The starting design is a nanobody that sits against the C-terminal helix of its target, a protein annotated as similar to phosphopantothenoylcysteine decarboxylase. Every structure and outcome here is computed, and none has been checked by experiment.

Target sequence: MEEPRKPENPNFTNLLIFATGSVATIKLPLLVQSLSEFDVNIRVIVSPSATRFLFAEDIQSIEKIAPIYRNEDEWAQPWARGDTVLHIELRKWAEVMLIAPLSANSLAAMAAGMCPGLGLSVVRAWDTTMRKKILVAPAMNTQMWLHPLTAQQLDVLRSWGWVKILDPVAKLLACGDLGVGGMMEVTDIIAEVIKEVELVKMNDV

Starting nanobody: QLQLVESGGGLVQAGGSMRLSCAASRNAIYITIGWHRQAPGKQRELVAKIVEDGIRYADSVKGRFTISRDNTKNTVYLQMNSLKVEDTAVYYCAALLREDIRWYWGQGTQVTVSS

In silico complex, binder last:
Amino acid sequence: MEEPRKPENPNFTNLLIFATGSVATIKLPLLVQSLSEFDVNIRVIVSPSATRFLFAEDIQSIEKIAPIYRNEDEWAQPWARGDTVLHIELRKWAEVMLIAPLSANSLAAMAAGMCPGLGLSVVRAWDTTMRKKILVAPAMNTQMWLHPLTAQQLDVLRSWGWVKILDPVAKLLACGDLGVGGMMEVTDIIAEVIKEVELVKMNDV
Amino acid sequence: QLQLVESGGGLVQAGGSMRLSCAASRNAIYITIGWHRQAPGKQRELVAKIVEDGIRYADSVKGRFTISRDNTKNTVYLQMNSLKVEDTAVYYCAALLREDIRWYWGQGTQVTVSS
Repeated sequence: MEEPRKPENPNFTNLLIFATGSVATIKLPLLVQSLSEFDVNIRVIVSPSATRFLFAEDIQSIEKIAPIYRNEDEWAQPWARGDTVLHIELRKWAEVMLIAPLSANSLAAMAAGMCPGLGLSVVRAWDTTMRKKILVAPAMNTQMWLHPLTAQQLDVLRSWGWVKILDPVAKLLACGDLGVGGMMEVTDIIAEVIKEVELVKMNDV
Repeated sequence: QLQLVESGGGLVQAGGSMRLSCAASRNAIYITIGWHRQAPGKQRELVAKIVEDGIRYADSVKGRFTISRDNTKNTVYLQMNSLKVEDTAVYYCAALLREDIRWYWGQGTQVTVSS
């Protein structure tokens, strides 16, 4: 594609995507490309650990569709009185947030109210008086998934009412064992996100 | 592969009622399903939709139109009451199918409201 990125459409729903550090992050370009075919404006946050799973061509393909934000963008220029704070700007802009993948480490931080970095600061500042949802797609190895802390931390997120858990998949491993904790299939994530987008449109005036 | 077929349109006097039906060619799981309409010279607009168990109506039809669904017949209905001349349009059934995340549209049915 040789064209500049299209400007955001004010009639589209604003979707914020946050990717954390998991091998499932390799699917981020596909997620962004697929979701861009719907009536959504997309902005993307990548954590430092997520960038380990993205080659330069992956970043370039995403940037053709959506701006990418990183931790350093919050502090990229001197703050002046009257300037907005980036994580506040992003949480006000977002009507739906997707965290895919949500790593075990980021799940723990989220459940504890810790907000190291841009993406988790958006989560911590989320407007809980609105009916805006955060969809999270956990992705971790089987032993992390089965750890008692994972269930406890997911229960914390569920208790808030605005977080929806997109359940991991089970997969038969080459050794014959059943592996669990892999990220929900991209097609199913897209269906869940677009369902939420349609629900947001139901509340528009 | 989904086909949607609308029926029930026609001519009606202002203040009257009409029920539209949209039959699906097979059982399917929808992200959303509903009705749109297009009046001559105007853009197509949403009339009513179902998302899960939630229902939304355009402001212009609230209180007058009711959308409902019969899953055993793979059919979605639009009950239109207190019809006005400005409700005259071609009415389309449209669904966003979960399995392929694609929109499917019916051929449309004409509704004409005379004064």

Numbering runs sequentially along each chain, without an antibody scheme. In the nanobody's CDR3, Ile101 rests against target Phe38, Thr187, Ile190 and Ala191, while Arg98 pairs with target Asp188 and Glu192. CDR1 places Ile31 and Thr32 midway along the helix. In CDR2, Glu52 and Lys49 form salt bridges with target Lys195 and Glu198 respectively, and Val51 and Arg56 meet target Met202. This is the first working design, the reference on which variants are built until one outranks it.

## Valine at 101

Q: Where does p.Ile101Val stand relative to the working design?

A: About level in predicted binding, so Ile101 stays. Valine, one carbon smaller, lets go of target Thr187 but still meets Phe38, Ile190 and Ala191. Keeping those nonpolar contacts appears to be enough.

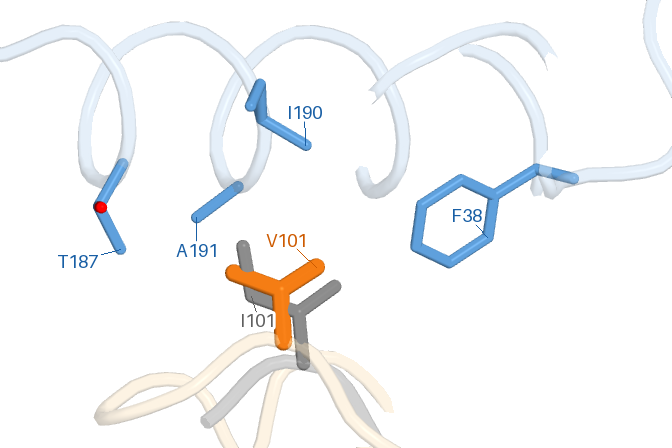
The p.Ile101Val site, with the old side chain in gray, the new one in orange, and target Phe38, Thr187, Ile190 and Ala191 in blue. The close-ups each come from a single predicted structure, whose polar contacts are dashed; some don't hold up in repeat predictions, and the text doesn't count them.

## Arginine at 54

Q: How does predicted affinity change with p.Gly54Arg?

A: It rises, and this variant becomes the working design. Glycine in CDR2 only grazes target Met202, whereas arginine lies against target Leu199. Arginine's hydrocarbon stem may cover nonpolar surface that glycine cannot reach.

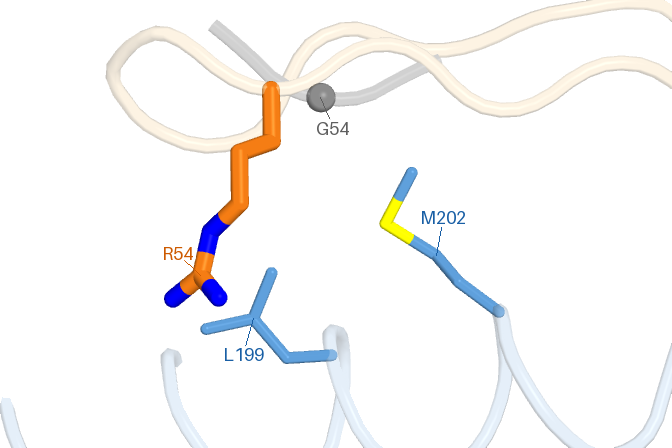
The p.Gly54Arg site beside target Leu199 and Met202.

## Tyrosine at 51

Q: Is p.Val51Tyr a favorable change for binding?

A: No, it is predicted to be strongly unfavorable. Valine nestles among target Lys195, Leu199 and Met202, and the tyrosine variant cannot be placed reliably. The ring is probably too large for that space, and Val51 stays.

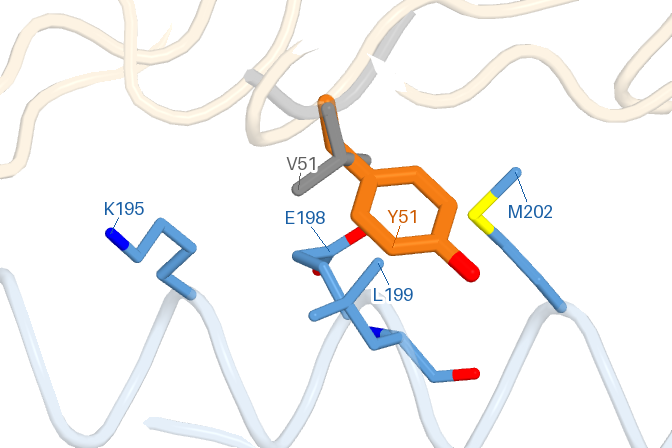
The p.Val51Tyr variant overlaid on the earlier pose, with target Lys195, Glu198, Leu199 and Met202.

## Valine at 54

Q: Does p.Arg54Val make a stronger binder or a weaker one?

A: Neither, as predicted binding is about the same, and Arg54 is kept. Both side chains lean on target Leu199, which suggests that the advantage over glycine does not depend on a positive charge.

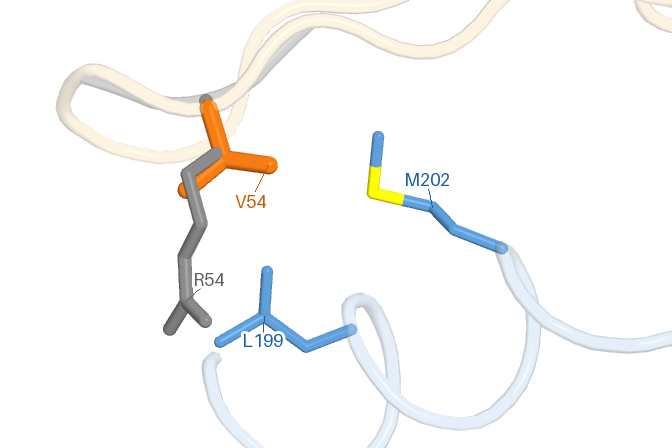
The p.Arg54Val site beside target Leu199 and Met202.

## Valine at 101, alongside Arg54

Q: What happens to binding with p.Ile101Val now that the binder carries Arg54?

A: It is predicted to improve, and Val101 joins the working design. This time valine keeps all of isoleucine's target partners, including Thr187. Elsewhere, binder Leu96 gains a contact with target Phe38, while binder Arg54 leaves target Leu199. The nanobody may be settling a little differently, which could explain why the same substitution fares differently in a new background.

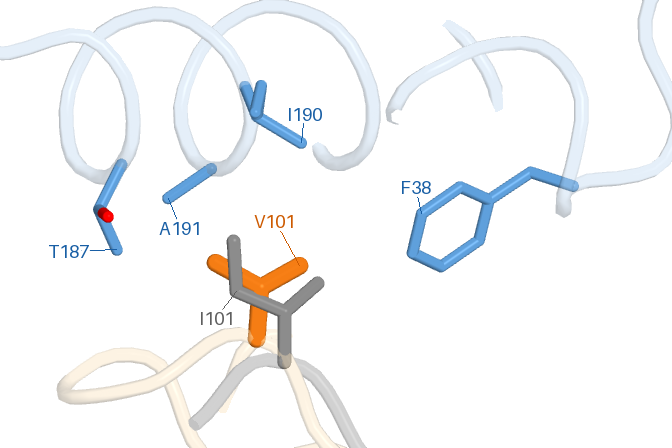
The p.Ile101Val site among target Phe38, Thr187, Ile190 and Ala191.

## Serine at 32

Q: Where does p.Thr32Ser rank against the working design?

A: Roughly level in the prediction, so Thr32 remains. Threonine has no consistent target partner in this model, while serine touches and hydrogen-bonds to target Glu198. Losses elsewhere may offset that gain: binder Ile31 parts from target Ile194, and binder Leu96 from target Phe38.

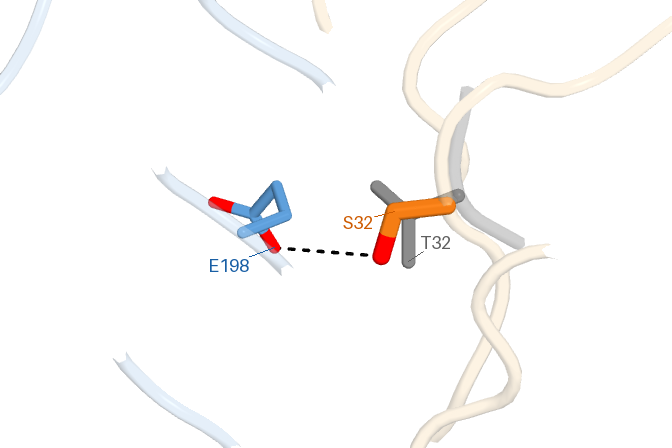
The p.Thr32Ser site beside target Glu198.

## Glutamate at 98

Q: What does p.Arg98Glu do to predicted affinity?

A: It falls, and Arg98 stays. Arginine forms salt bridges with target Asp188 and Glu192. Glutamate gives up both and puts a negative charge near Glu192. It does pair with target Lys195, but binder Glu52 loses its own bridge to that lysine, and binder Arg54 loses contact with target Met202. This acidic stretch of helix seems to prefer a positive partner.

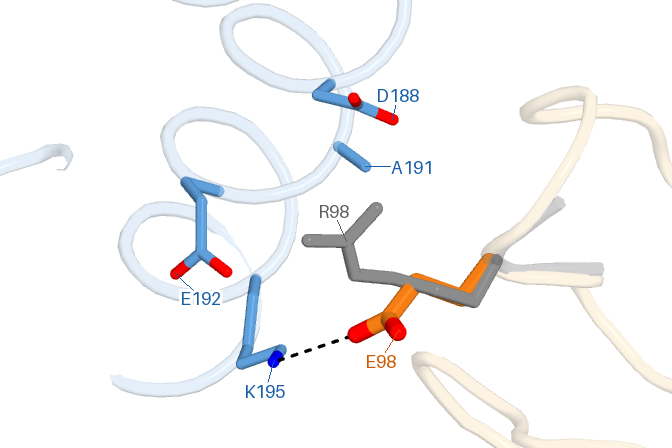
The p.Arg98Glu site with target Asp188, Ala191, Glu192 and Lys195.

## Methionine at 31

Q: Would p.Ile31Met be favorable for binding?

A: No, modelled binding is far worse, and Ile31 is retained. Isoleucine fits against target Ala191, Ile194 and Lys195, while the methionine variant yields no trustworthy pose. Both residues are hydrophobic, so shape probably matters: a long, flexible chain may substitute poorly for a compact, branched one.

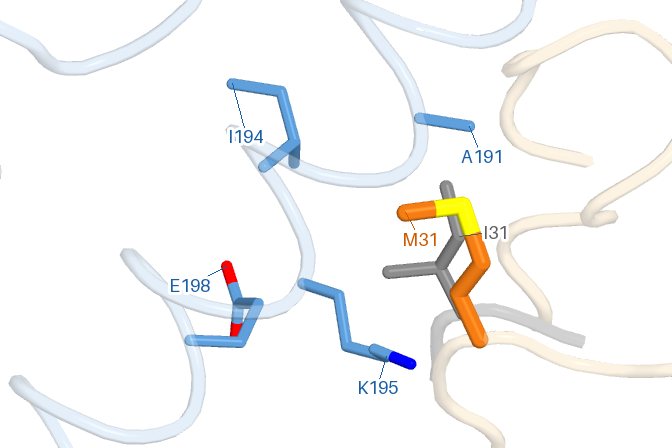
The p.Ile31Met site with target Ala191, Ile194, Lys195 and Glu198.

## Phenylalanine at 31

Q: Is the p.Ile31Phe variant a stronger binder or a weaker one?

A: A much weaker one, by prediction, and it is set aside. Isoleucine's fit against target Ala191, Ile194 and Lys195 gives way to an uncertain placement. A rigid ring may need more room than this spot offers.

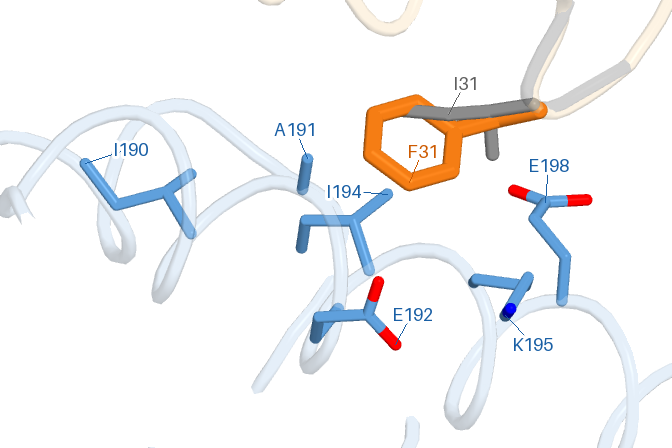
The p.Ile31Phe variant overlaid on the earlier pose, near target Ala191, Ile194 and Lys195.

## Aspartate at 101

Q: What happens to binding with p.Val101Asp?

A: It is predicted to get far weaker, so Val101 stays. Valine covers target Phe38, Thr187, Ile190 and Ala191, and no dependable complex emerges with aspartate. Burying a charge against this mostly nonpolar patch would likely be costly.

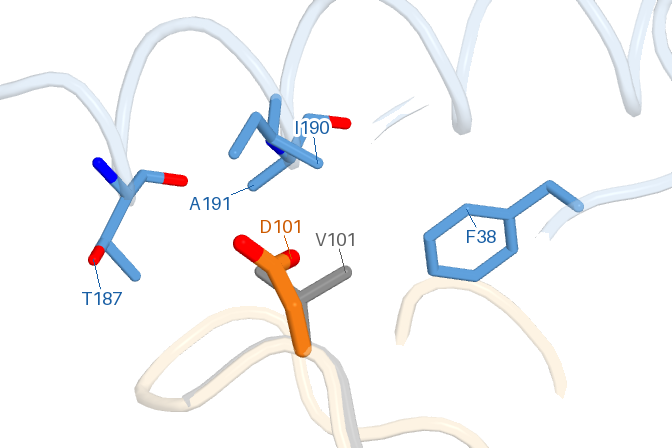
The p.Val101Asp variant overlaid on the earlier pose, with target Phe38, Thr187, Ile190 and Ala191.

## Aspartate at 52

Q: Where does p.Glu52Asp stand against the working design?

A: About level in computed binding, and Glu52 is kept. Either acid rests against target Lys195 and forms a salt bridge with it. The flexible lysine can presumably accommodate the shorter partner.

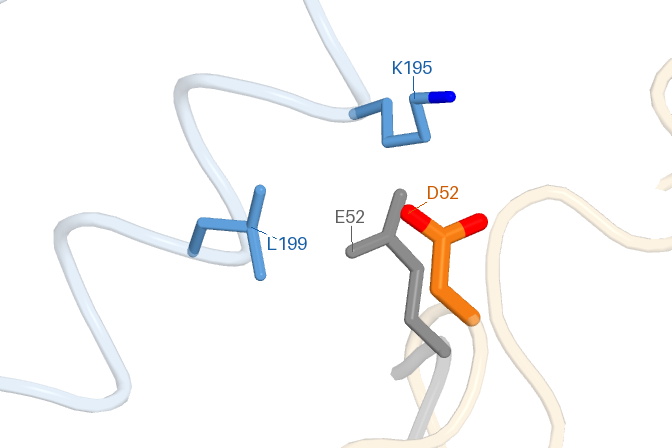
The p.Glu52Asp site beside target Lys195 and Leu199.

## Tyrosine at 49

Q: How does predicted affinity respond to p.Lys49Tyr?

A: It falls sharply, so Lys49 remains. Lysine pairs with target Glu198 and lies against Met202, whereas the tyrosine variant finds no convincing position. The lost charge, the added bulk or both could be responsible.

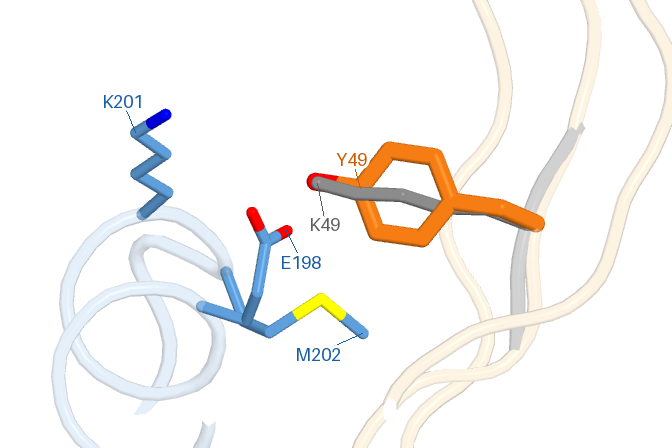
The p.Lys49Tyr variant overlaid on the earlier pose, with target Glu198, Lys201 and Met202.

## Phenylalanine at 56

Q: Is p.Arg56Phe a favorable change?

A: It is predicted to be about neutral, and Arg56 stays. Phenylalanine keeps the contact with target Met202 and trades a hydrogen bond to the target's Lys201 backbone for contact with Leu199.

Other changes may also cancel out. Binder Leu46 reaches target Met202, and binder Lys49 hydrogen-bonds to the target's Glu198 backbone. Against that, binder Ile31 loses target Ile194, binder Val51 loses target Glu198 and Met202, and binder Arg98 approaches the like-charged target Lys195.

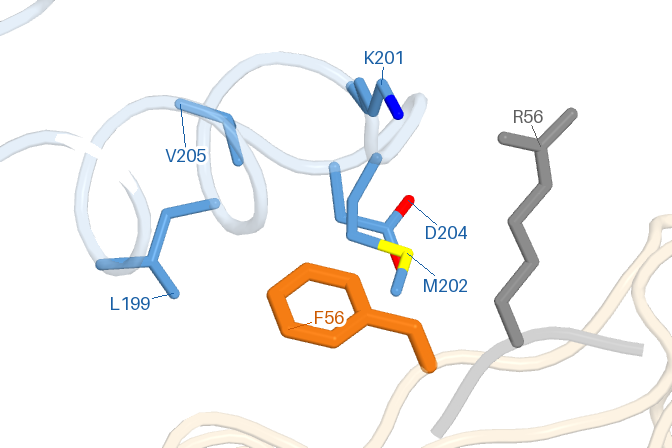
The p.Arg56Phe site with target Leu199, Lys201, Met202, Asp204 and Val205.

## Lysine at 56

Q: Does p.Arg56Lys give a stronger binder or a weaker one?

A: A stronger one in the prediction, and Lys56 enters the working design. Like arginine, lysine hydrogen-bonds to the backbone of target Lys201 and rests on Met202, so the contacts do not explain the gain.

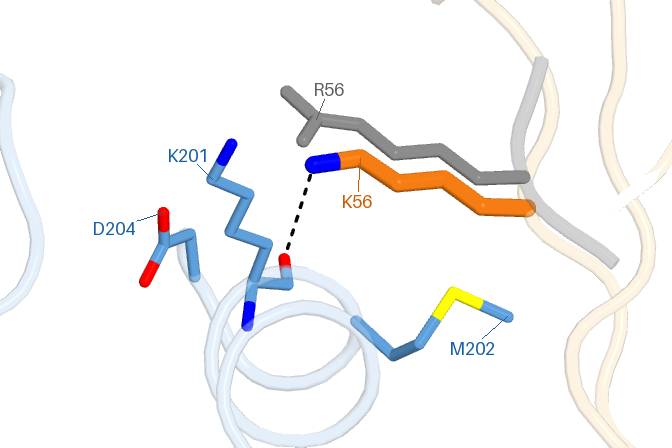
The p.Arg56Lys site with target Lys201, Met202 and Asp204.

## Leucine at 100

Q: What happens to binding with p.Asp100Leu?

A: Predicted binding weakens, and Asp100 stays. Aspartate only brushes target Thr187, leucine finds no lasting partner, and binder Lys56 even gains a hydrogen bond to the backbone of target Asp204. These contacts leave the decline unexplained, though aspartate might help shape CDR3.

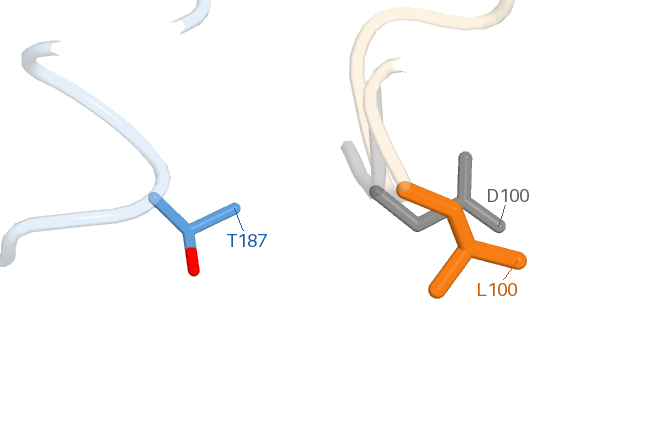
The p.Asp100Leu site beside target Thr187.

## Tyrosine at 31

Q: Where does p.Ile31Tyr stand relative to the working design?

A: Far behind in predicted binding, so Ile31 stays. Isoleucine sits against target Ala191, Ile194 and Lys195, but with tyrosine the complex cannot be modelled reliably. As with methionine and phenylalanine, a longer or bulkier side chain seems not to fit.

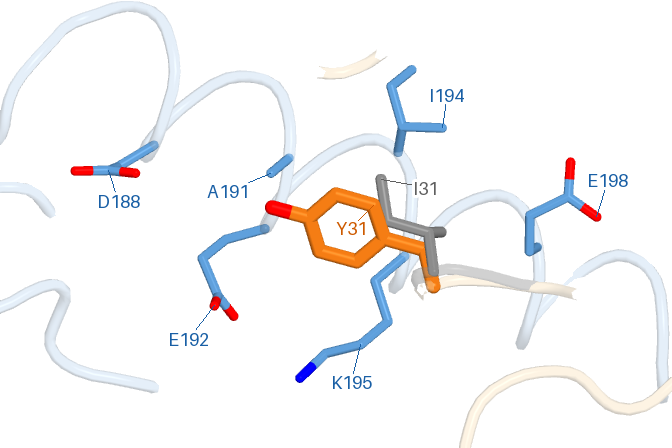
The p.Ile31Tyr variant overlaid on the earlier pose, near target Ala191, Ile194 and Lys195.

## What the target wants

The top-ranked design carries p.Gly54Arg/p.Arg56Lys/p.Ile101Val. Its predicted binding is far better than the starting design's, and its interface is modelled with moderate confidence.

Final nanobody: QLQLVESGGGLVQAGGSMRLSCAASRNAIYITIGWHRQAPGKQRELVAKIVEDRIKYADSVKGRFTISRDNTKNTVYLQMNSLKVEDTAVYYCAALLREDVRWYWGQGTQVTVSS

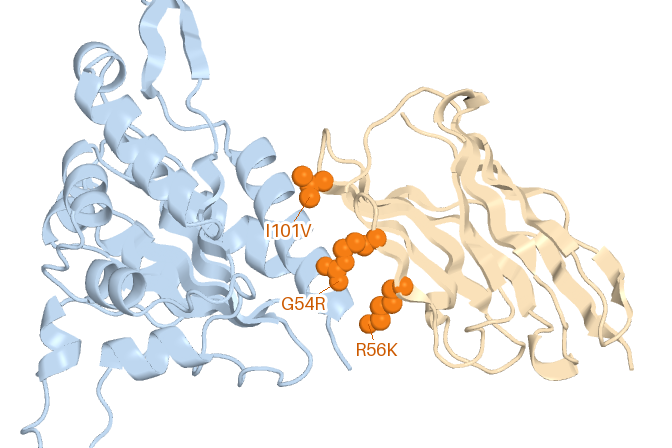
The whole final complex, with the target in pale blue, the binder in pale orange and the side chains that differ from the start as orange spheres.

The predictions favor compact, branched hydrophobic side chains along the helix: binder Ile31 against target Ala191 and Ile194, binder Val51 against target Leu199 and Met202, and binder Val101 near target Phe38 and Ile190. At 101, valine outranks isoleucine in the Arg54 background but only matches it with Gly54.

They also favor complementary charges, with binder Arg98 facing target Asp188 and Glu192, binder Lys49 facing target Glu198, and either acid at binder position 52 facing target Lys195. The end of the helix is more permissive. Binder position 54 does better with arginine than glycine, and valine does about as well where tested. In the final model, Arg54 touches target Met202 and hydrogen-bonds to Asn203. Binder position 56 accepts arginine or phenylalanine but does best with lysine.

On the binder, the predictions argue against methionine or aromatic rings at 31, tyrosine at 49 or 51, a negative charge at 98 or 101, and leucine in place of Asp100.